The binder covered a largely hydrophobic, helical surface of a holin from Bacillota, where aliphatic and aromatic side chains lay among a few lysines and polar amides.

Target sequence: MIFNTIVASLATGITYLIGGWDATLKILAMFIVVDYITGLMKAIYKKEVSSDIGWKGLLKKASIFIVVIVAYQLDAAIANEAPLFRTMSCYFYIANEGISITENIAILGVPLPGFILKVLKNVKEQNDNPEVVNK

Starting minibinder, 87 residues: SNEIKDELMALFIRLLGIIQADSEDFDDDFDDFLDAFDDFAKKNNLPKADFKRDFLVLSKDVVRVSRSDNPQDGYDPIDKWAKKAAQ

The predicted pose of the binder on its target:
Amino acid sequence: MIFNTIVASLATGITYLIGGWDATLKILAMFIVVDYITGLMKAIYKKEVSSDIGWKGLLKKASIFIVVIVAYQLDAAIANEAPLFRTMSCYFYIANEGISITENIAILGVPLPGFILKVLKNVKEQNDNPEVVNK
Amino acid sequence: SNEIKDELMALFIRLLGIIQADSEDFDDDFDDFLDAFDDFAKKNNLPKADFKRDFLVLSKDVVRVSRSDNPQDGYDPIDKWAKKAAQ
């Protein structure tokens, strides 16, 4: 009961600040997740993965949601009937994230199947003959 | 009213441009933007301007840390927020 109430309160608070979970925001969130994942795959492919890069990538994605919150609060300030700035922000970042995803895929396009297969093989070997993988 | 919307639109487009650009002038450009936002908010008696400004400063801090190549360039507000989120 208390756990469900806390989760519902947090979800309600976030929904209030960002202007709701409409189709546009859901699409933006999907693009952000795909861009983060393809960005990590690119970093693994280039052998540049670190915990610092991963967490800074999350901060970069968090900044997008902060900008959308600001945009919605500006809409409220000028009493718009439609969420003009919120919608503009969402489309702006959908476009930017889409470009980033395309660039990541282009870098990964040739070697991606081999890279994915290596990760899956390492997981399978760990299950069959458990050992620590630190790379 | 249309003039207010146009001014705010120009400011918001300026903000998006500053955030999108990976420029060494980021801090100076963002601070100049904050001054322009403050002038706009005062001129038009924008409600809860301080609240809105805090989110703008938060976005500045988060973007700056996300782009830093040096881990020592973290700022107290962002590090403070990260520690609170970890609790």

Every structure and outcome here was computed by prediction, and no binding was measured. Binder helix 1 lay against target residues from V67 to N96, a loop touched target A77, and helix 3 ran along target L59 to Q73. Each variant was compared with its parent, the best design up to that point.

The first variant combined L8F in helix 1 with F51L in helix 3. L8 had nestled against target L74, I78 and F85, and F51 against target L17. As a result of the swaps, predicted affinity fell sharply. No reliable bound arrangement emerged, and neither swap could be blamed alone.

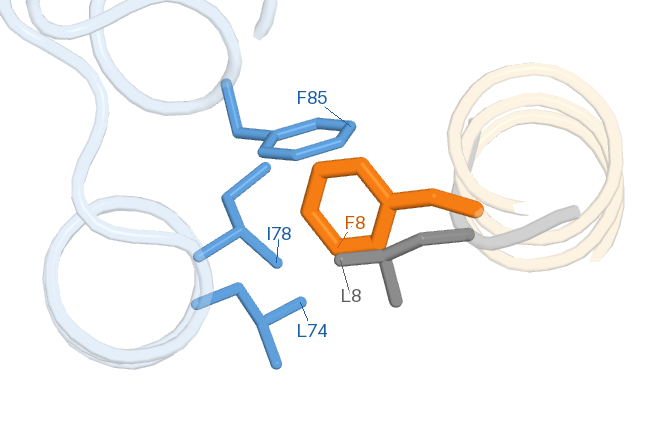
L8F is laid onto the parent's pose, with the old side chain gray, the new one orange, and target L74, I78 and F85 blue. The close-ups each come from a single predicted structure, whose polar contacts are dashed; a bond that most other predictions lack is treated as absent in the text.

Two swaps were made in helix 1, K5Q and L16I. K5 had touched target I78 and hydrogen-bonded to N80, while L16 had rested on target F92 and Y93. The predicted outcome was a steep decline. The binder could not be placed with confidence; the shorter glutamine or the β-branched isoleucine might have disturbed the fit.

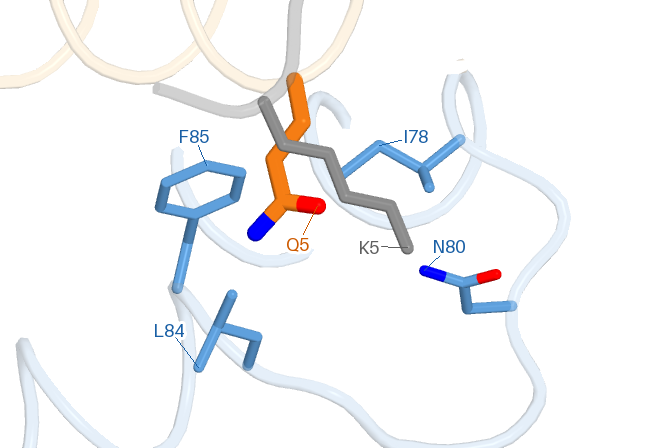
K5Q is shown with target I78, N80, L84 and F85.

F12L replaced a helix 1 ring surrounded by target V67, A71, L74, F85, M88 and S89. Modelled engagement waned greatly. The complex became uncertain, suggesting that this parent depended on the ring to fill that hydrophobic patch.

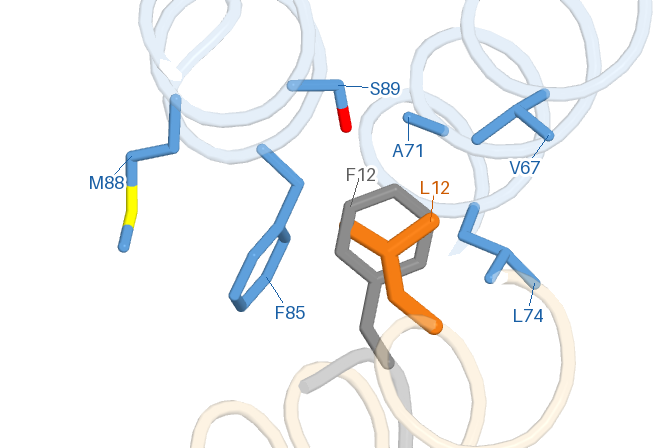
F12L is shown among target V67, A71, L74, F85, M88 and S89.

K52I replaced a helix 3 lysine lying against target Q73. As a result, predicted affinity rose greatly, and this variant became the parent. I52 touched both target Q73 and L74, and binder K48 gained a hydrogen bond to target Q73. An uncharged, branched side chain probably suited the edge of the hydrophobic surface better.

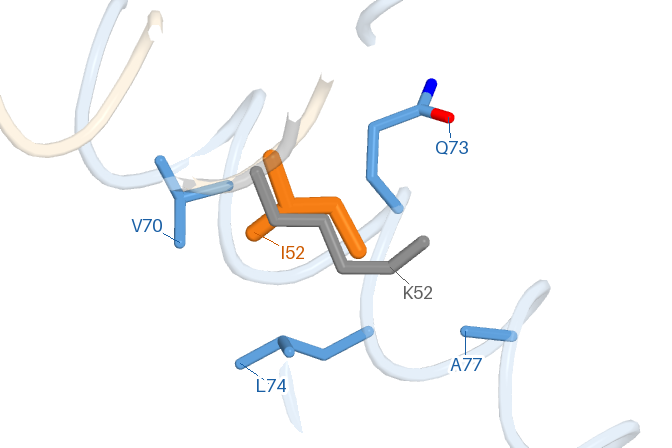
K52I is shown with target V70, Q73, L74 and A77.

Helix 1 next received F12V and I19L. F12 had occupied its broad patch, whereas I19 had only grazed target V67 and Y93. Computed binding was about the same, and the parent was kept. V12 reached only target F85 and M88, L19 settled against target V67, and binder K5 lost its hydrogen bond. L19 or the inherited I52 may have offset the missing ring, but neither explanation was isolated.

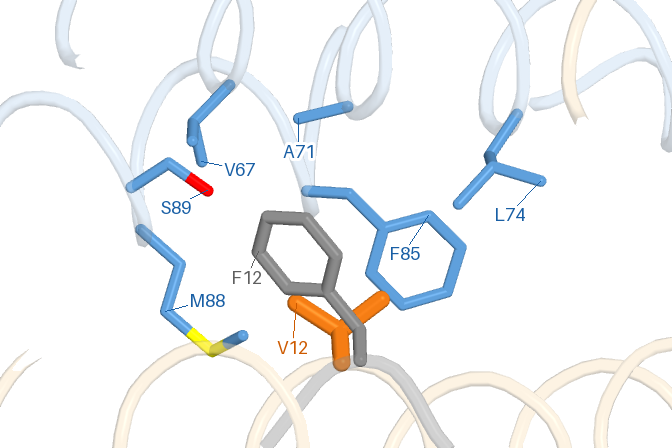
F12V is shown among target V67, A71, L74, F85, M88 and S89.

L16Y and L58F enlarged two leucines, the first against target F92 and Y93, the second, in helix 3, against target I66. Predicted engagement waned markedly. Both rings kept those partners, and Y16 hydrogen-bonded to target N96, but binder F12 lost contact with target L74 and binder F55 with target L17. The added bulk may have shifted the packing at a cost that new hydrogen bonds could not repay.

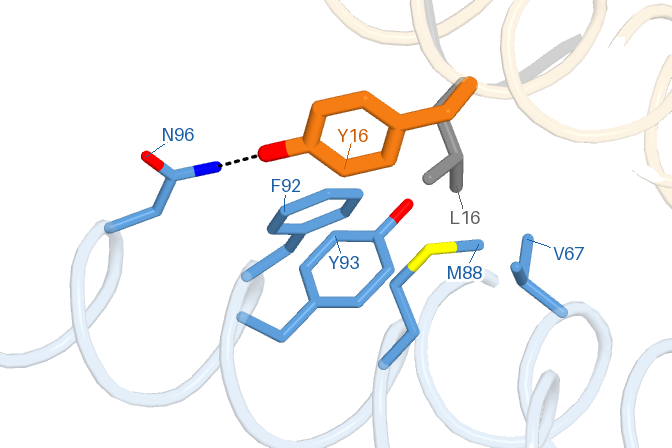
L16Y is shown with target F92, Y93 and N96.

G74L and P77M altered helix 4 positions that had made no lasting target contact. As a result, expected affinity increased, and both swaps were carried forward. Binder L74 lay against target W55 and L59, while M77 only brushed the latter. Covering more hydrophobic surface plausibly helped, although replacing glycine and proline could also have steadied the helix.

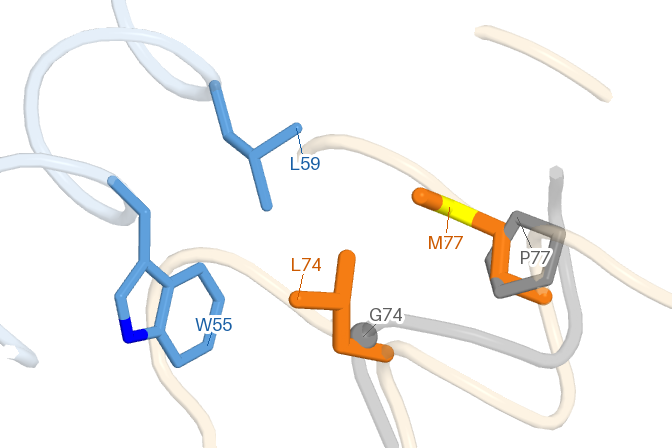
G74L and P77M are shown with target W55 and L59.

Helix 3 was changed by L56V and V63Q. L56 had rested on target V70, and V63 had skimmed target S63. The outcome for modelled binding was a large decline. Both new residues kept the same partners, so the contacts did not explain the loss.

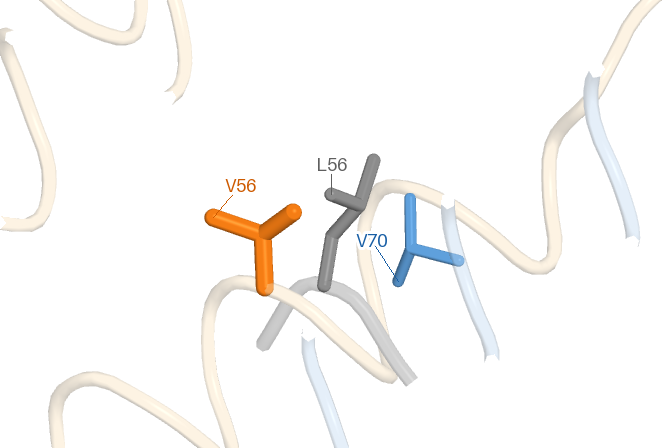
L56V is shown beside target V70.

L8R and L56F replaced the leucine against target L74, I78 and F85 and the one against target V70. Computed engagement dropped steeply. No dependable complex was obtained. A charge in a hydrophobic site was a plausible cause, though the larger ring could have contributed.

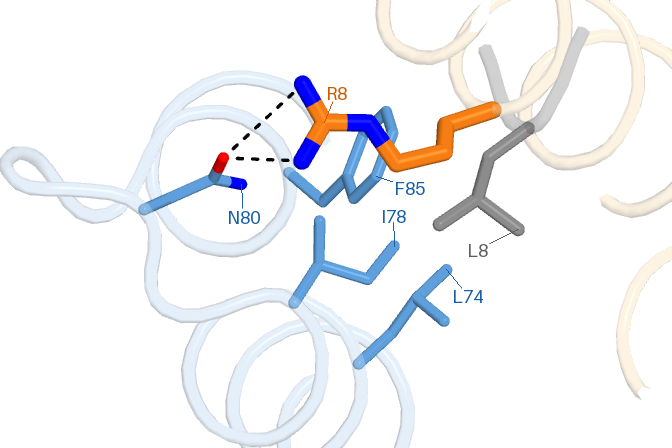
L8R is shown with target L74, I78, N80 and F85.

F37V replaced a helix 2 residue that had grazed target L74, and the accompanying S59Y replaced a helix 3 serine against target I66. After these swaps, predicted affinity held, and the parent stayed. V37 made no steady contact, while Y59 reached target S63 and V67. Contacts gained by binder I19 and F55 may have balanced those lost by F12 and L16.

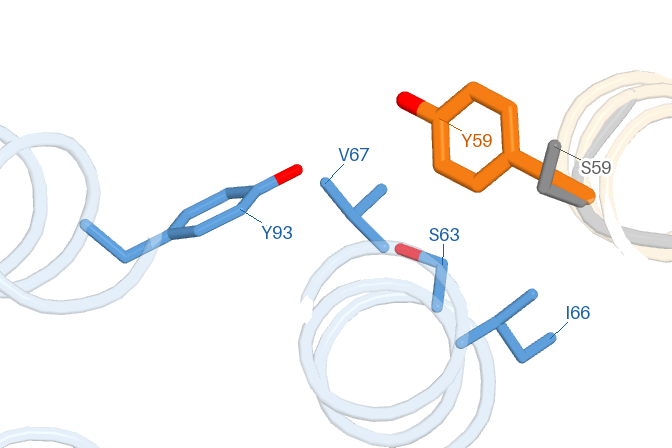
S59Y is shown with target S63, I66, V67 and Y93.

A single swap, F55L, was made where helix 3 met target L17 and I69. The predicted outcome was essentially no change, so the parent remained. L55 touched target I69 and V70, apparently trading one hydrophobic contact for another.

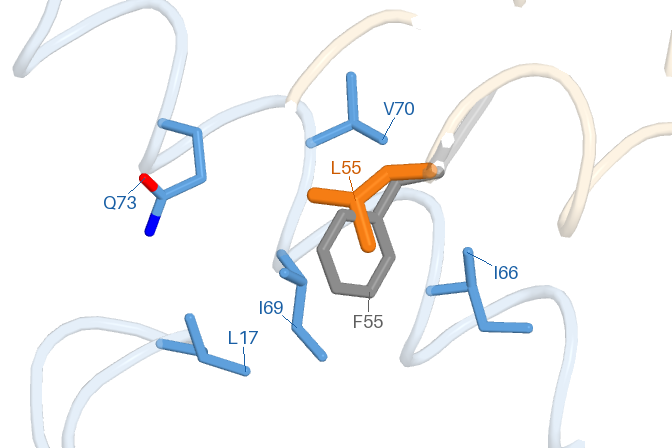
F55L is shown with target L17, I69 and V70.

L8K put lysine in place of the leucine beside target L74, I78 and F85. Modelled engagement waned severely. K8 hydrogen-bonded to target N80, but binder K5 lost that bond, and binder positions 8, 12 and 52 all lost contact with target L74. The charged side chain probably disrupted a shared hydrophobic cluster.

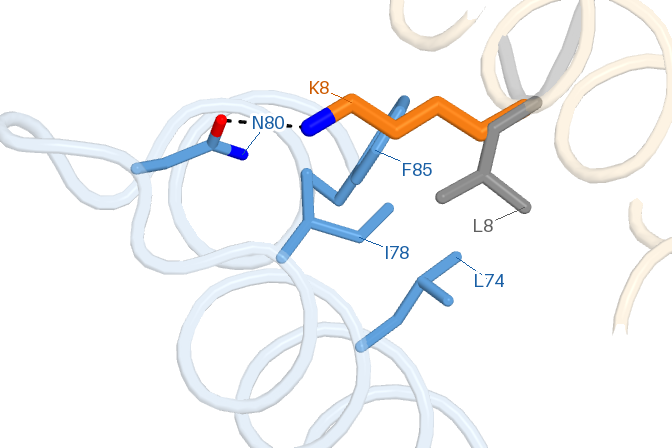
L8K is shown with target L74, I78, N80 and F85.

S59A removed the hydroxyl from the serine against target I66. With this swap, computed affinity held steady, and the parent was retained. A59 kept the contact, suggesting that the hydroxyl mattered little. Binder K48 lost its hydrogen bond to target Q73 without evident cost.

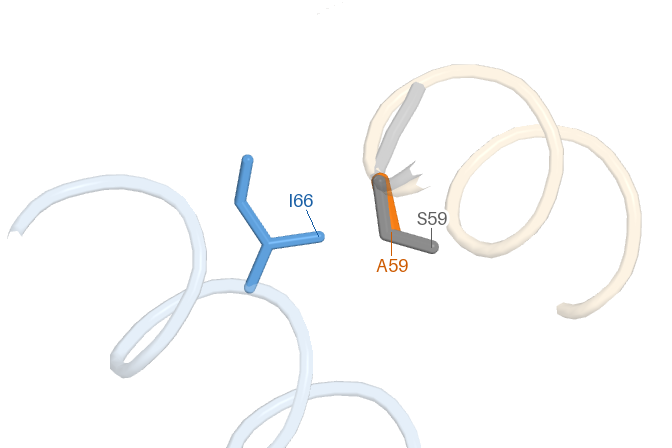
S59A is shown beside target I66.

L8F was then made alone, at the leucine touching target L74, I78 and F85. The outcome for predicted binding was a decline. F8 kept the first two partners but lost target F85, which suggested that shape mattered here as well as hydrophobicity.

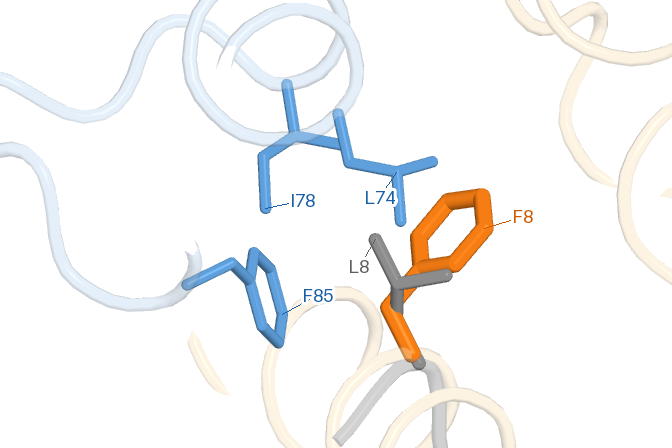
L8F is shown with target L74, I78 and F85.

P47L replaced a loop proline resting on target A77. Expected engagement persisted nearly unchanged, and the swap was not kept. L47 only brushed that alanine, so close contact there probably contributed little.

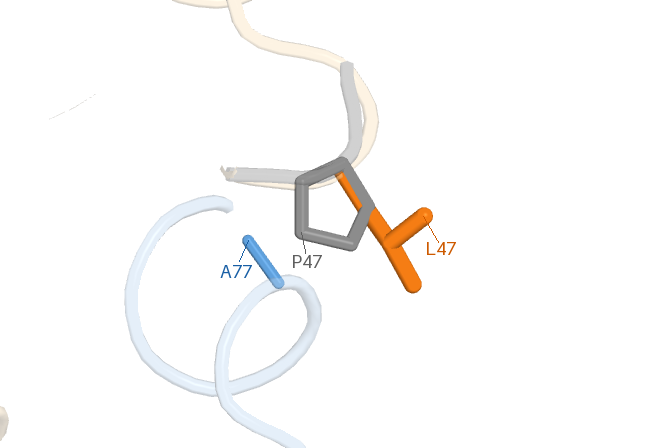
P47L is shown beside target A77.

I13V in helix 1 and F37P in helix 2 replaced residues that had lightly touched target M88 and L74, respectively. As a result, predicted affinity decreased. Neither new residue held a target contact, and binder L46 lost target A77. Proline may have distorted helix 2, although its effect was not separated from that of I13V.

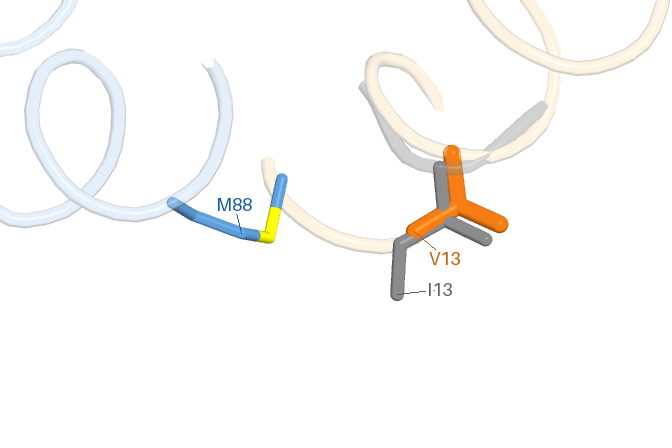
I13V is shown beside target M88.

The best design carried K52I, G74L and P77M. Its interface was modelled with confidence, and its predicted binding was far better than that of the start.

Final sequence: SNEIKDELMALFIRLLGIIQADSEDFDDDFDDFLDAFDDFAKKNNLPKADFIRDFLVLSKDVVRVSRSDNPQDLYDMIDKWAKKAAQ

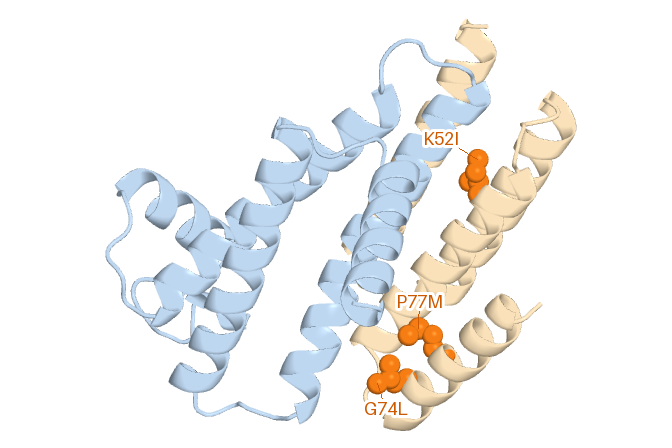
The whole final complex is shown with the target pale blue, the binder pale orange, and side chains that differ from the start as orange spheres.

The predictions favored a well-fitted hydrophobic cluster around target L74 and F85, supplied by binder L8, F12 and I52. Leucine outperformed both phenylalanine and lysine at position 8, and isoleucine far outperformed lysine at 52. Phenylalanine was the safer choice at 12, although valine was tolerated alongside L19 and I52. Binder L74 and M77, introduced together, extended the hydrophobic coverage toward target W55 and L59, while binder K5 and Q20 offered hydrogen bonds to target N80 and N96.

Binder positions 47, 55 and 59 accepted the alternatives tried without predicted gain. The results favored keeping leucine at 16, 56 and 58 and avoiding proline in helix 2, though that evidence came only from paired swaps. They also argued against charge or extra bulk at position 8, and against gaining a hydrogen bond at the expense of the central packing.